# Design review: a nanobody against a Betaproteobacteria toxin

Target, a toxin from Betaproteobacteria: MLRIRFTNSAEADLLELWLTIAEENLVAADESLDSIQSTVSLLATQPEMGRARPELANGLRCFPTRTSYIIFYMLDKDGLLVVRMLHHARDIDADYFS

Starting nanobody, numbered sequentially along the chain: QVQLVESGGGLVQAGGSLRLSCTASGRNSIIKFMAWFRQAPGKERDRVSAISPSGSRTWYHDSVKGRFTISRDNAKNTVYLQMNSLKPEDTAVYYCAAGLLGPSGDPSDYDYWGQGTQVTVSS

The predicted pose of the binder on its target:
């Protein structure tokens, strides 16, 4: 299982997600973090599961979660790096990954 | 980056109480799982208690269950450990820890650590 890390941008995305859900339900907000942790752990065991998105950034892959957010990640020498968590309804382009 | 500062340690007689505080500074502290670990001389660092980002879920080591209570006040970025019915066996350095992935009993899963506060329980 690869070591898992999050960029500062990915943590900011997670905070936005958590705060949005927490306005309605604190337990559900914490549960969404649990769900994301489970998905990232699965990716750390099988990192090729995500769809390659080289048009957005070199080495980038994405994988949907059970939430409305998509995990964007890449592999480096230190393991699996989550780079963004973006809402699936957004018009996602390479500027999100620069 | 998160900085953690513990306070509230000291010397107390058996049966007494102490409240430890851990104030977090830095970005995104609110989405962190927070934990208290303790380390007695010659022993490994063990997780005493942990709390989820909202505070809705808590975890306790069996040796402190019913005596210690973890809580958090996200408006103050502070986590508390209320320690009641203290025993000499509770004597240790207590550390506050924070991690994005939790709740784990493994210290390597926590990215940020305080410097620790000494708790000494005399008989």
């Amino acid at each position: 299982m690869l070591r898992i890390r999050f960029t500062n941008s990915a943590e900011a995305d997670l905070l936005e997600l958590w705060l949005t859900i927490a306005e309605e339900n604190l337990v559900a907000a914490d549960e969404s973090l649990d769900s994301i942790q489970s998905t990232v752990s699965l990716l750390a065991t099988q990192p090729e599961m995500g769809r390659a998105r080289p048009e957005l950034a070199n080495g980038l892959r994405c994988f949907p979660t059970r939430t409305s957010y998509i995990i964007f990640y890449m592999l480096d020498k230190d393991g699996l790096l989550v780079v963004r968590m973006l809402h699936h309804a957004r018009d996602i382009d390479a500027d999100y990954f620069s | 980056q998160v900085q953690l500062v513990e306070s509230g340690g000291g010397l107390v007689q058996a049966g007494g109480s102490l409240r430890l505080s851990c104030t977090a500074s830095g970005r995104n502290s609110i989405i962190k799982f927070m934990a208290w670990f303790r380390q007695a001389p010659g022993k490994e660092r063990d997780r005493v208690s942990a709390i989820s980002p909202s505070g809705s879920r808590t975890w306790y080591h069996d040796s402190v269950k019913g005596r210690f209570t973890i809580s958090r006040d996200n408006a103050k970025n502070t986590v508390y450990l209320q320690m009641n019915s203290l025993k000499p066996e509770d004597t240790a350095v207590y550390y506050c820890a924070a991690g994005l992935l939790g709740p784990s009993g493994d210290p390597s899963d926590y990215d940020y650590w305080g410097q620790g506060t000494q708790v000494t329980v005399s008989s």

All structures and binding outcomes here were computational estimates, and none was measured.

## Round 1: G55S and R57H

Both edits fell in CDR2, where G55 grazed target D30 and R57 formed a salt bridge with target D34. Relative to the baseline, the pair was predicted to be detrimental to binding and was dropped.

S55 still only grazed D30, and H57 held no steady contact. Binder S56 gained packing against target V27, but P53 lost target L33 and L101 lost target F6. The missing salt bridge was a plausible cause, though the edits were not separated.

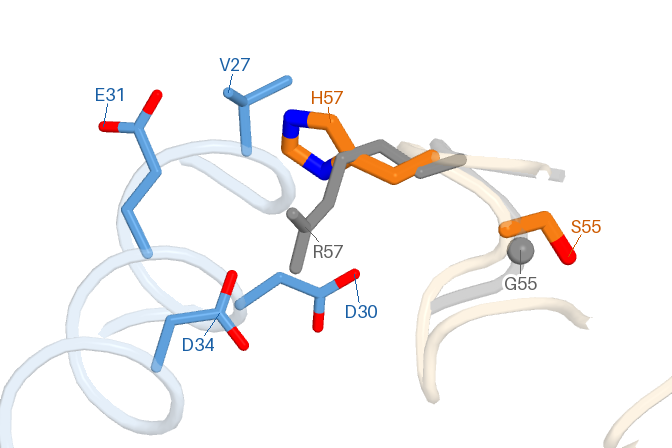
G55S and R57H near target V27, D30, E31 and D34, with old side chains gray, new ones orange and target residues blue. In every panel, a dashed line is a polar contact in that particular model; the discussion ignores those that don't recur across predictions.

## Round 2: P53V

P53 in CDR2 rested against target W18, D30 and L33. The predicted interface for P53V was far worse than the baseline's, so proline stayed.

The variant could not be placed reliably, leaving its contacts unknown. Proline's ring may have both shaped the loop and fitted closely against the target's helices.

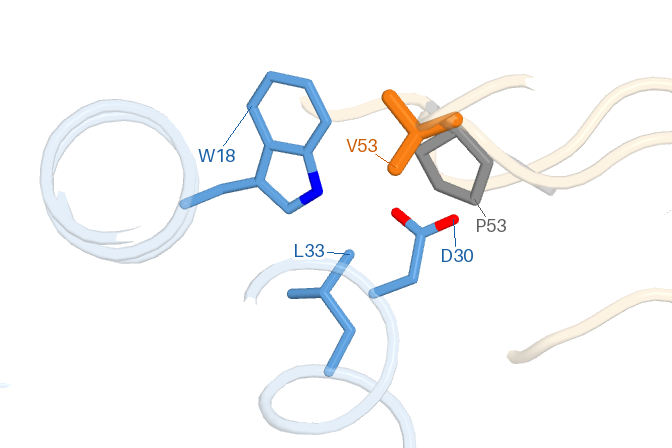
P53V laid onto the earlier design's pose, with target W18, D30 and L33.

## Round 3: P53I

P53I put a larger hydrophobic side chain in the same spot beside target W18, D30 and L33. Its predicted affinity trailed the baseline's by a wide margin, and it was rejected.

Again no dependable pose emerged. Valine and isoleucine both branch next to the backbone and lack proline's ring, which suggested that hydrophobicity could not substitute for shape here.

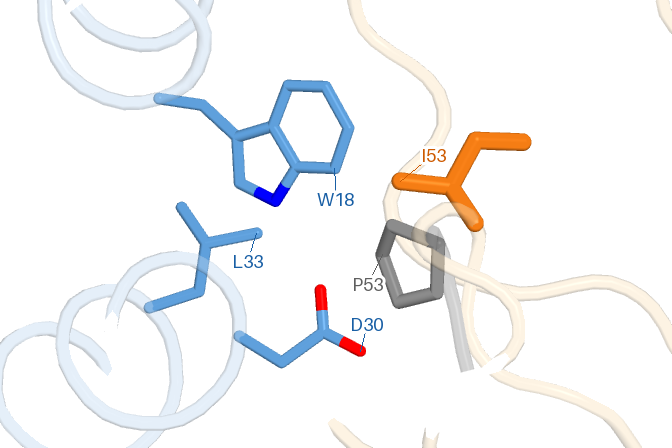
P53I superimposed on the earlier design's pose, with target W18, D30 and L33.

## Round 4: G102R

G102 in CDR3 made a backbone hydrogen bond to target Q37. The G102R variant was expected to bind about on par with the baseline and was not adopted.

R102 only brushed Q37, and binder L101 lost its packing against target I4. Neither lost contact appeared essential.

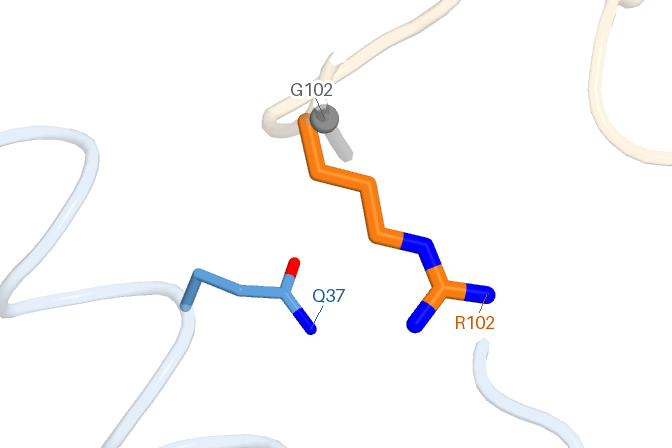
G102R beside target Q37.

## Round 5: S52I

S52 was one of three CDR2 serines hydrogen-bonded to target D30. S52I was predicted to be strongly detrimental to binding, and the baseline stood.

No reliable complex was obtained. Isoleucine has no hydroxyl to offer a carboxylate, and its bulk may also have crowded the loop.

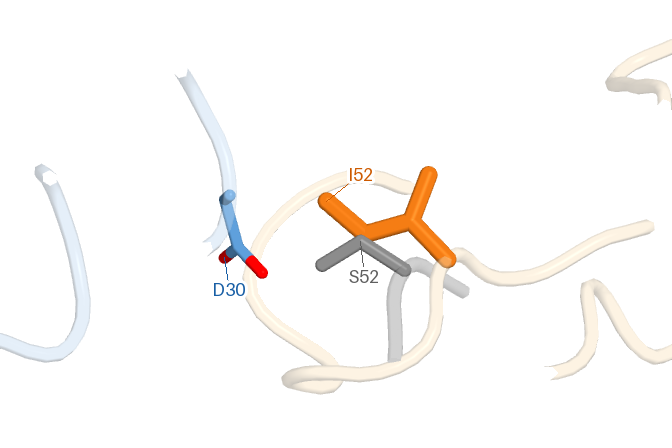
S52I beside target D30.

## Round 6: R27L and I31T

In CDR1, R27 had no stable target contact, while I31 nestled against target L14, L15 and W18. The modelled interface for the pair was worse than the baseline's, and neither edit was kept.

The pose was too uncertain to read. A smaller, polar threonine probably suited that hydrophobic patch poorly, but an effect of R27L could not be excluded.

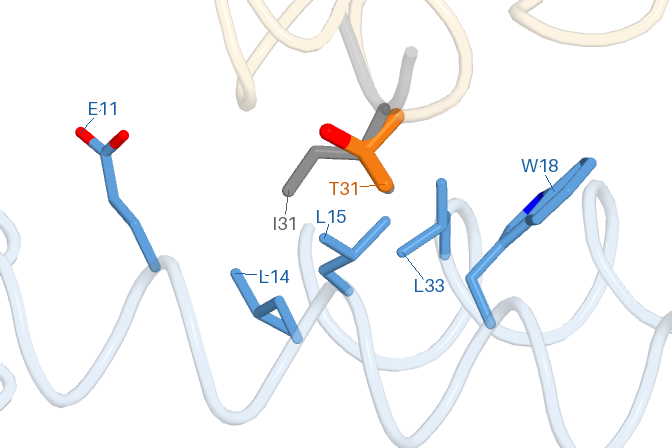
I31T with target E11, L14, L15, W18 and L33.

## Round 7: L101E

L101 in CDR3 lay against target strand residues I4 and F6 and helix residue Q37. The predicted affinity with L101E roughly equalled the baseline's, and leucine was retained.

E101 kept only a glancing contact with Q37, and binder G102 lost its backbone hydrogen bond to that residue. The contacts did not explain why these losses cost so little.

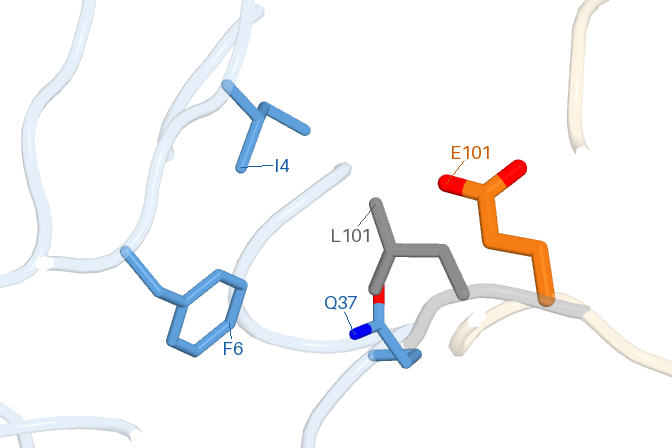
L101E with target I4, F6 and Q37.

## Round 8: N28T

N28 in CDR1 skimmed target E11, A12 and L15. The N28T variant was expected to bind more strongly than the baseline and replaced it.

T28 hydrogen-bonded to E11 and packed against both E11 and L15. Threonine's hydroxyl and methyl group likely suited a stretch of helix that presented an acid beside a leucine.

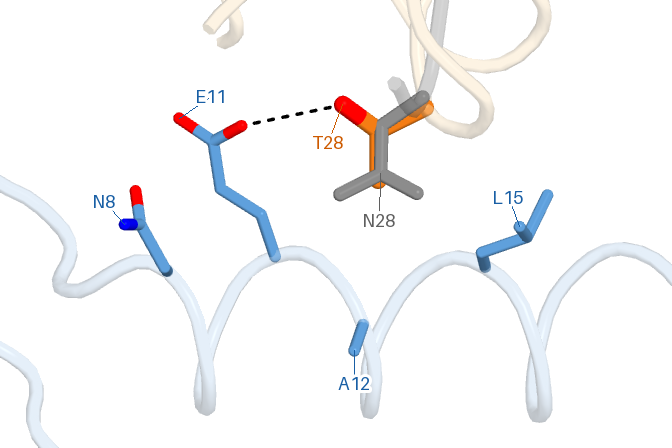
N28T with target N8, E11, A12 and L15.

## Round 9: S56P

S56 in CDR2 hydrogen-bonded to target D30. Relative to the new baseline, S56P was predicted to harm binding severely and was discarded.

The variant had no trustworthy pose. Proline removes both the hydroxyl and the backbone NH, so it probably deprived D30 of a partner and may have distorted the turn.

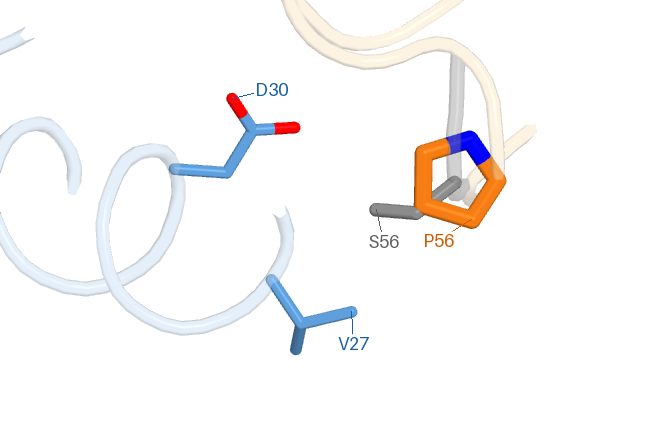
S56P laid onto the earlier design's pose, with target V27 and D30.

## Round 10: I30L, K32Y and S54A

In CDR1, I30 leaned on target W18 and K32 formed a salt bridge with target E11. In CDR2, S54 touched target L26 and hydrogen-bonded to target D30 through both backbone and side chain. The predicted interface for the trio was better than the baseline's, and all three edits were carried forward.

L30 now packed against target L15, and Y32 both hydrogen-bonded to E11 and lay against it. A54 kept the L26 contact and the backbone bond. Binder S56 added packing with target V27 and a backbone bond to D30, while binder P53 lost its D30 contact. The gains may have outweighed the lost salt bridge and hydroxyl, but no single edit could be credited.

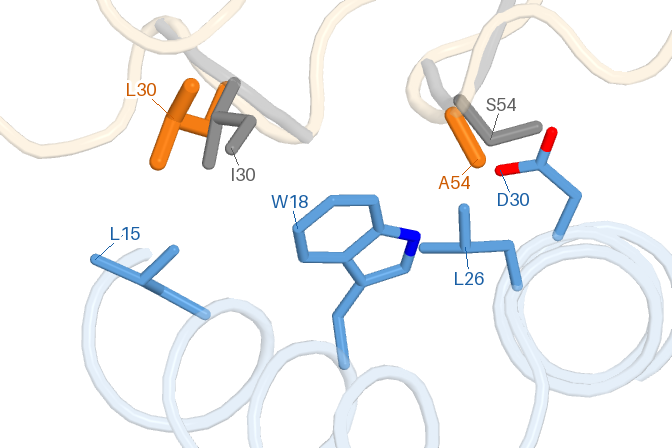
S54A and I30L with target L15, W18, L26 and D30.

## Round 11: S108D

S108 in CDR3 made no lasting contact with the target. The computed affinity with S108D about matched the baseline's, and the edit was left out.

D108 came just within reach of target R3, presumably too loosely for the opposite charges to help.

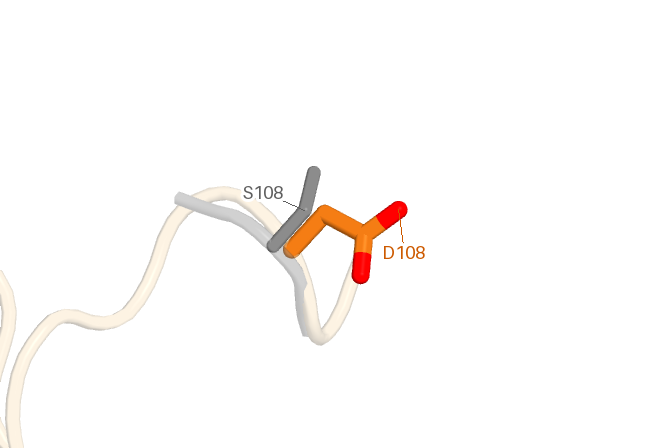
S108D, with no target residue close enough to be drawn.

## Round 12: S56K

Binder S56 now touched target V27 and held target D30 through backbone and side-chain hydrogen bonds. The S56K variant was expected to bind more weakly than the baseline, so serine remained.

K56 packed along target L26 and V27 but made neither bond to D30, although binder P53 regained its contact there. Despite its favorable charge, lysine was probably too long to engage an acid so close to the loop.

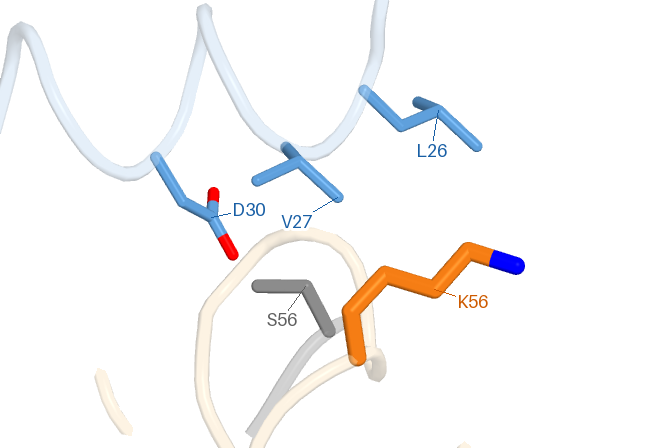
S56K with target L26, V27 and D30.

## Round 13: G99A

G99 in CDR3 had no steady partner on the target. G99A was predicted to benefit binding and joined the baseline.

A99 made no steady contact either. Binder L100 recovered a contact with target L14 that had lapsed since the start, and L101 lost target I4. Any benefit was likely indirect, perhaps because alanine restricted the loop's flexibility.

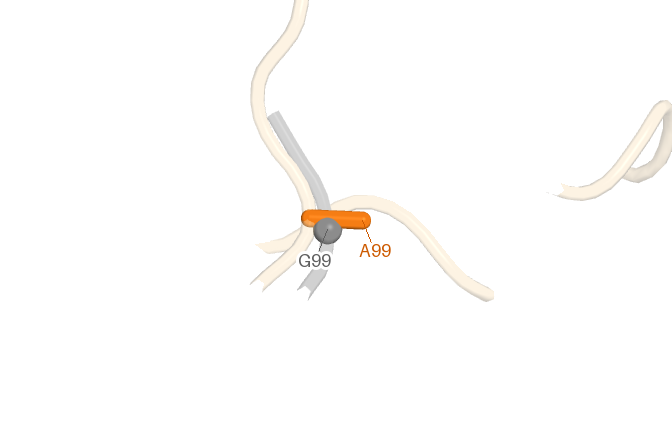
G99A, with no target residue near enough to show.

## Round 14: G102R and P103W

In CDR3, G102 made its backbone hydrogen bond to target Q37, while P103 had no persistent contact. The modelled interface for the pair was better than the baseline's, and both edits were kept.

R102 gave up that bond and merely grazed target I4, and W103 found no steady partner. Binder L101 gained packing against target L14 and L33, while L100 lost L14. The loop may have reseated L101 more favorably. G102R alone had been about neutral on an earlier baseline, which hinted at P103W or the combination without settling the matter.

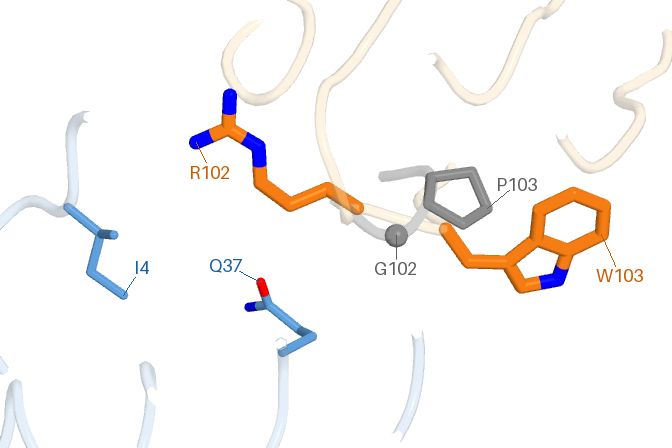
G102R and P103W with target I4 and Q37.

## Round 15: R57V

R57 in CDR2 still formed its salt bridge with target D34. The predicted affinity with R57V fell short of the baseline's, and arginine stayed.

V57 had no stable target contact. Together with round 1, this suggested that the position needed arginine's reach and positive charge.

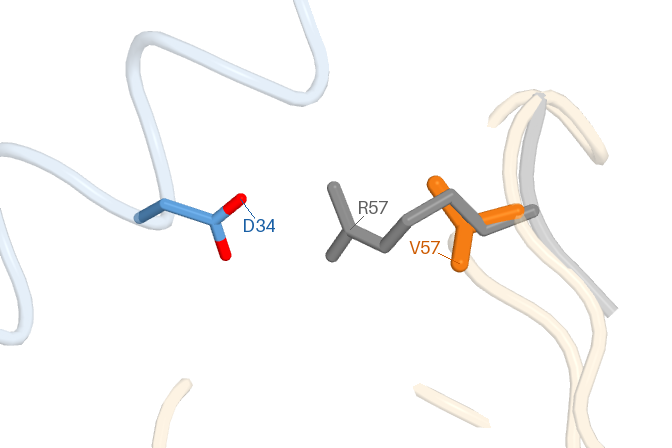
R57V beside target D34.

## Round 16: I31L, S56I and L100Y

These edits spanned all three CDRs. I31 contacted target L14, L15 and W18; S56 touched target V27 and hydrogen-bonded to D30; and L100 lay against target F6 and E11. The variant was expected to bind far more weakly than the baseline and was rejected.

Its pose could not be established. Losing the S56 hydroxyl fitted rounds 9 and 12, but altered packing at binder positions 31 or 100 could also have contributed.

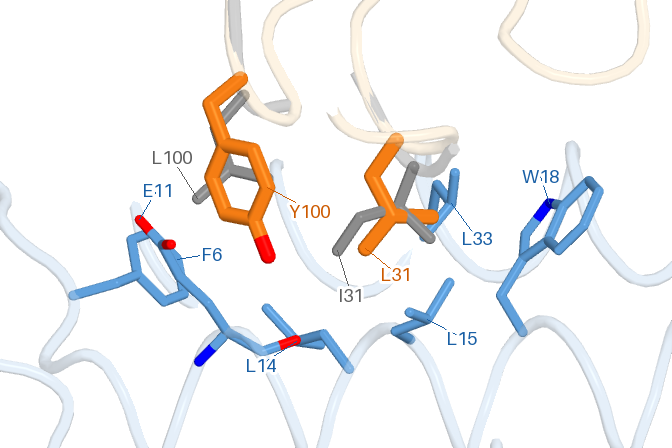
I31L and L100Y with target F6, E11, L14, L15, W18 and L33.

## The resulting design

The best design came from round 14 and carried N28T, I30L, K32Y, S54A, G99A, G102R and P103W. It was predicted to bind far better than the starting nanobody, with a confidently modelled interface.

Final sequence: QVQLVESGGGLVQAGGSLRLSCTASGRTSLIYFMAWFRQAPGKERDRVSAISPAGSRTWYHDSVKGRFTISRDNAKNTVYLQMNSLKPEDTAVYYCAAALLRWSGDPSDYDYWGQGTQVTVSS

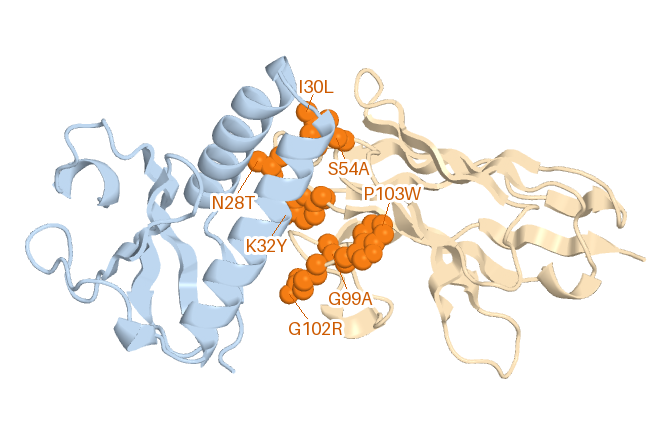
The whole final complex, with the target pale blue, the binder pale orange and side chains that differ from the start as orange spheres.

## What the predictions favored

In CDR2, the predictions favored small hydrogen-bond donors at S52 and S56 for target D30, proline at 53 against target W18 and L33, and arginine at 57 for target D34. Position 54 accepted alanine within a combined edit, keeping its backbone bond to D30.

In CDR1, they favored hydrophobic L30 and I31 over the patch formed by target L14, L15 and W18. Around target E11, the preferred design combined hydrogen bonding with packing through T28 and Y32, though only T28 was tested alone.

In CDR3, L100 and L101 covered target F6, E11, L14, L33 and Q37, with binder F33 from CDR1 also reaching L33. CDR3 was more forgiving, even of glutamate at 101, and its gains came from residues with little direct contact: A99 and the R102/W103 pair.

The predictions argued against branched replacements at binder positions 52 and 53, giving up serine at 56, and shorter, uncharged residues at 57. More tentatively, since it was only edited alongside other positions, they also favored leaving I31 intact.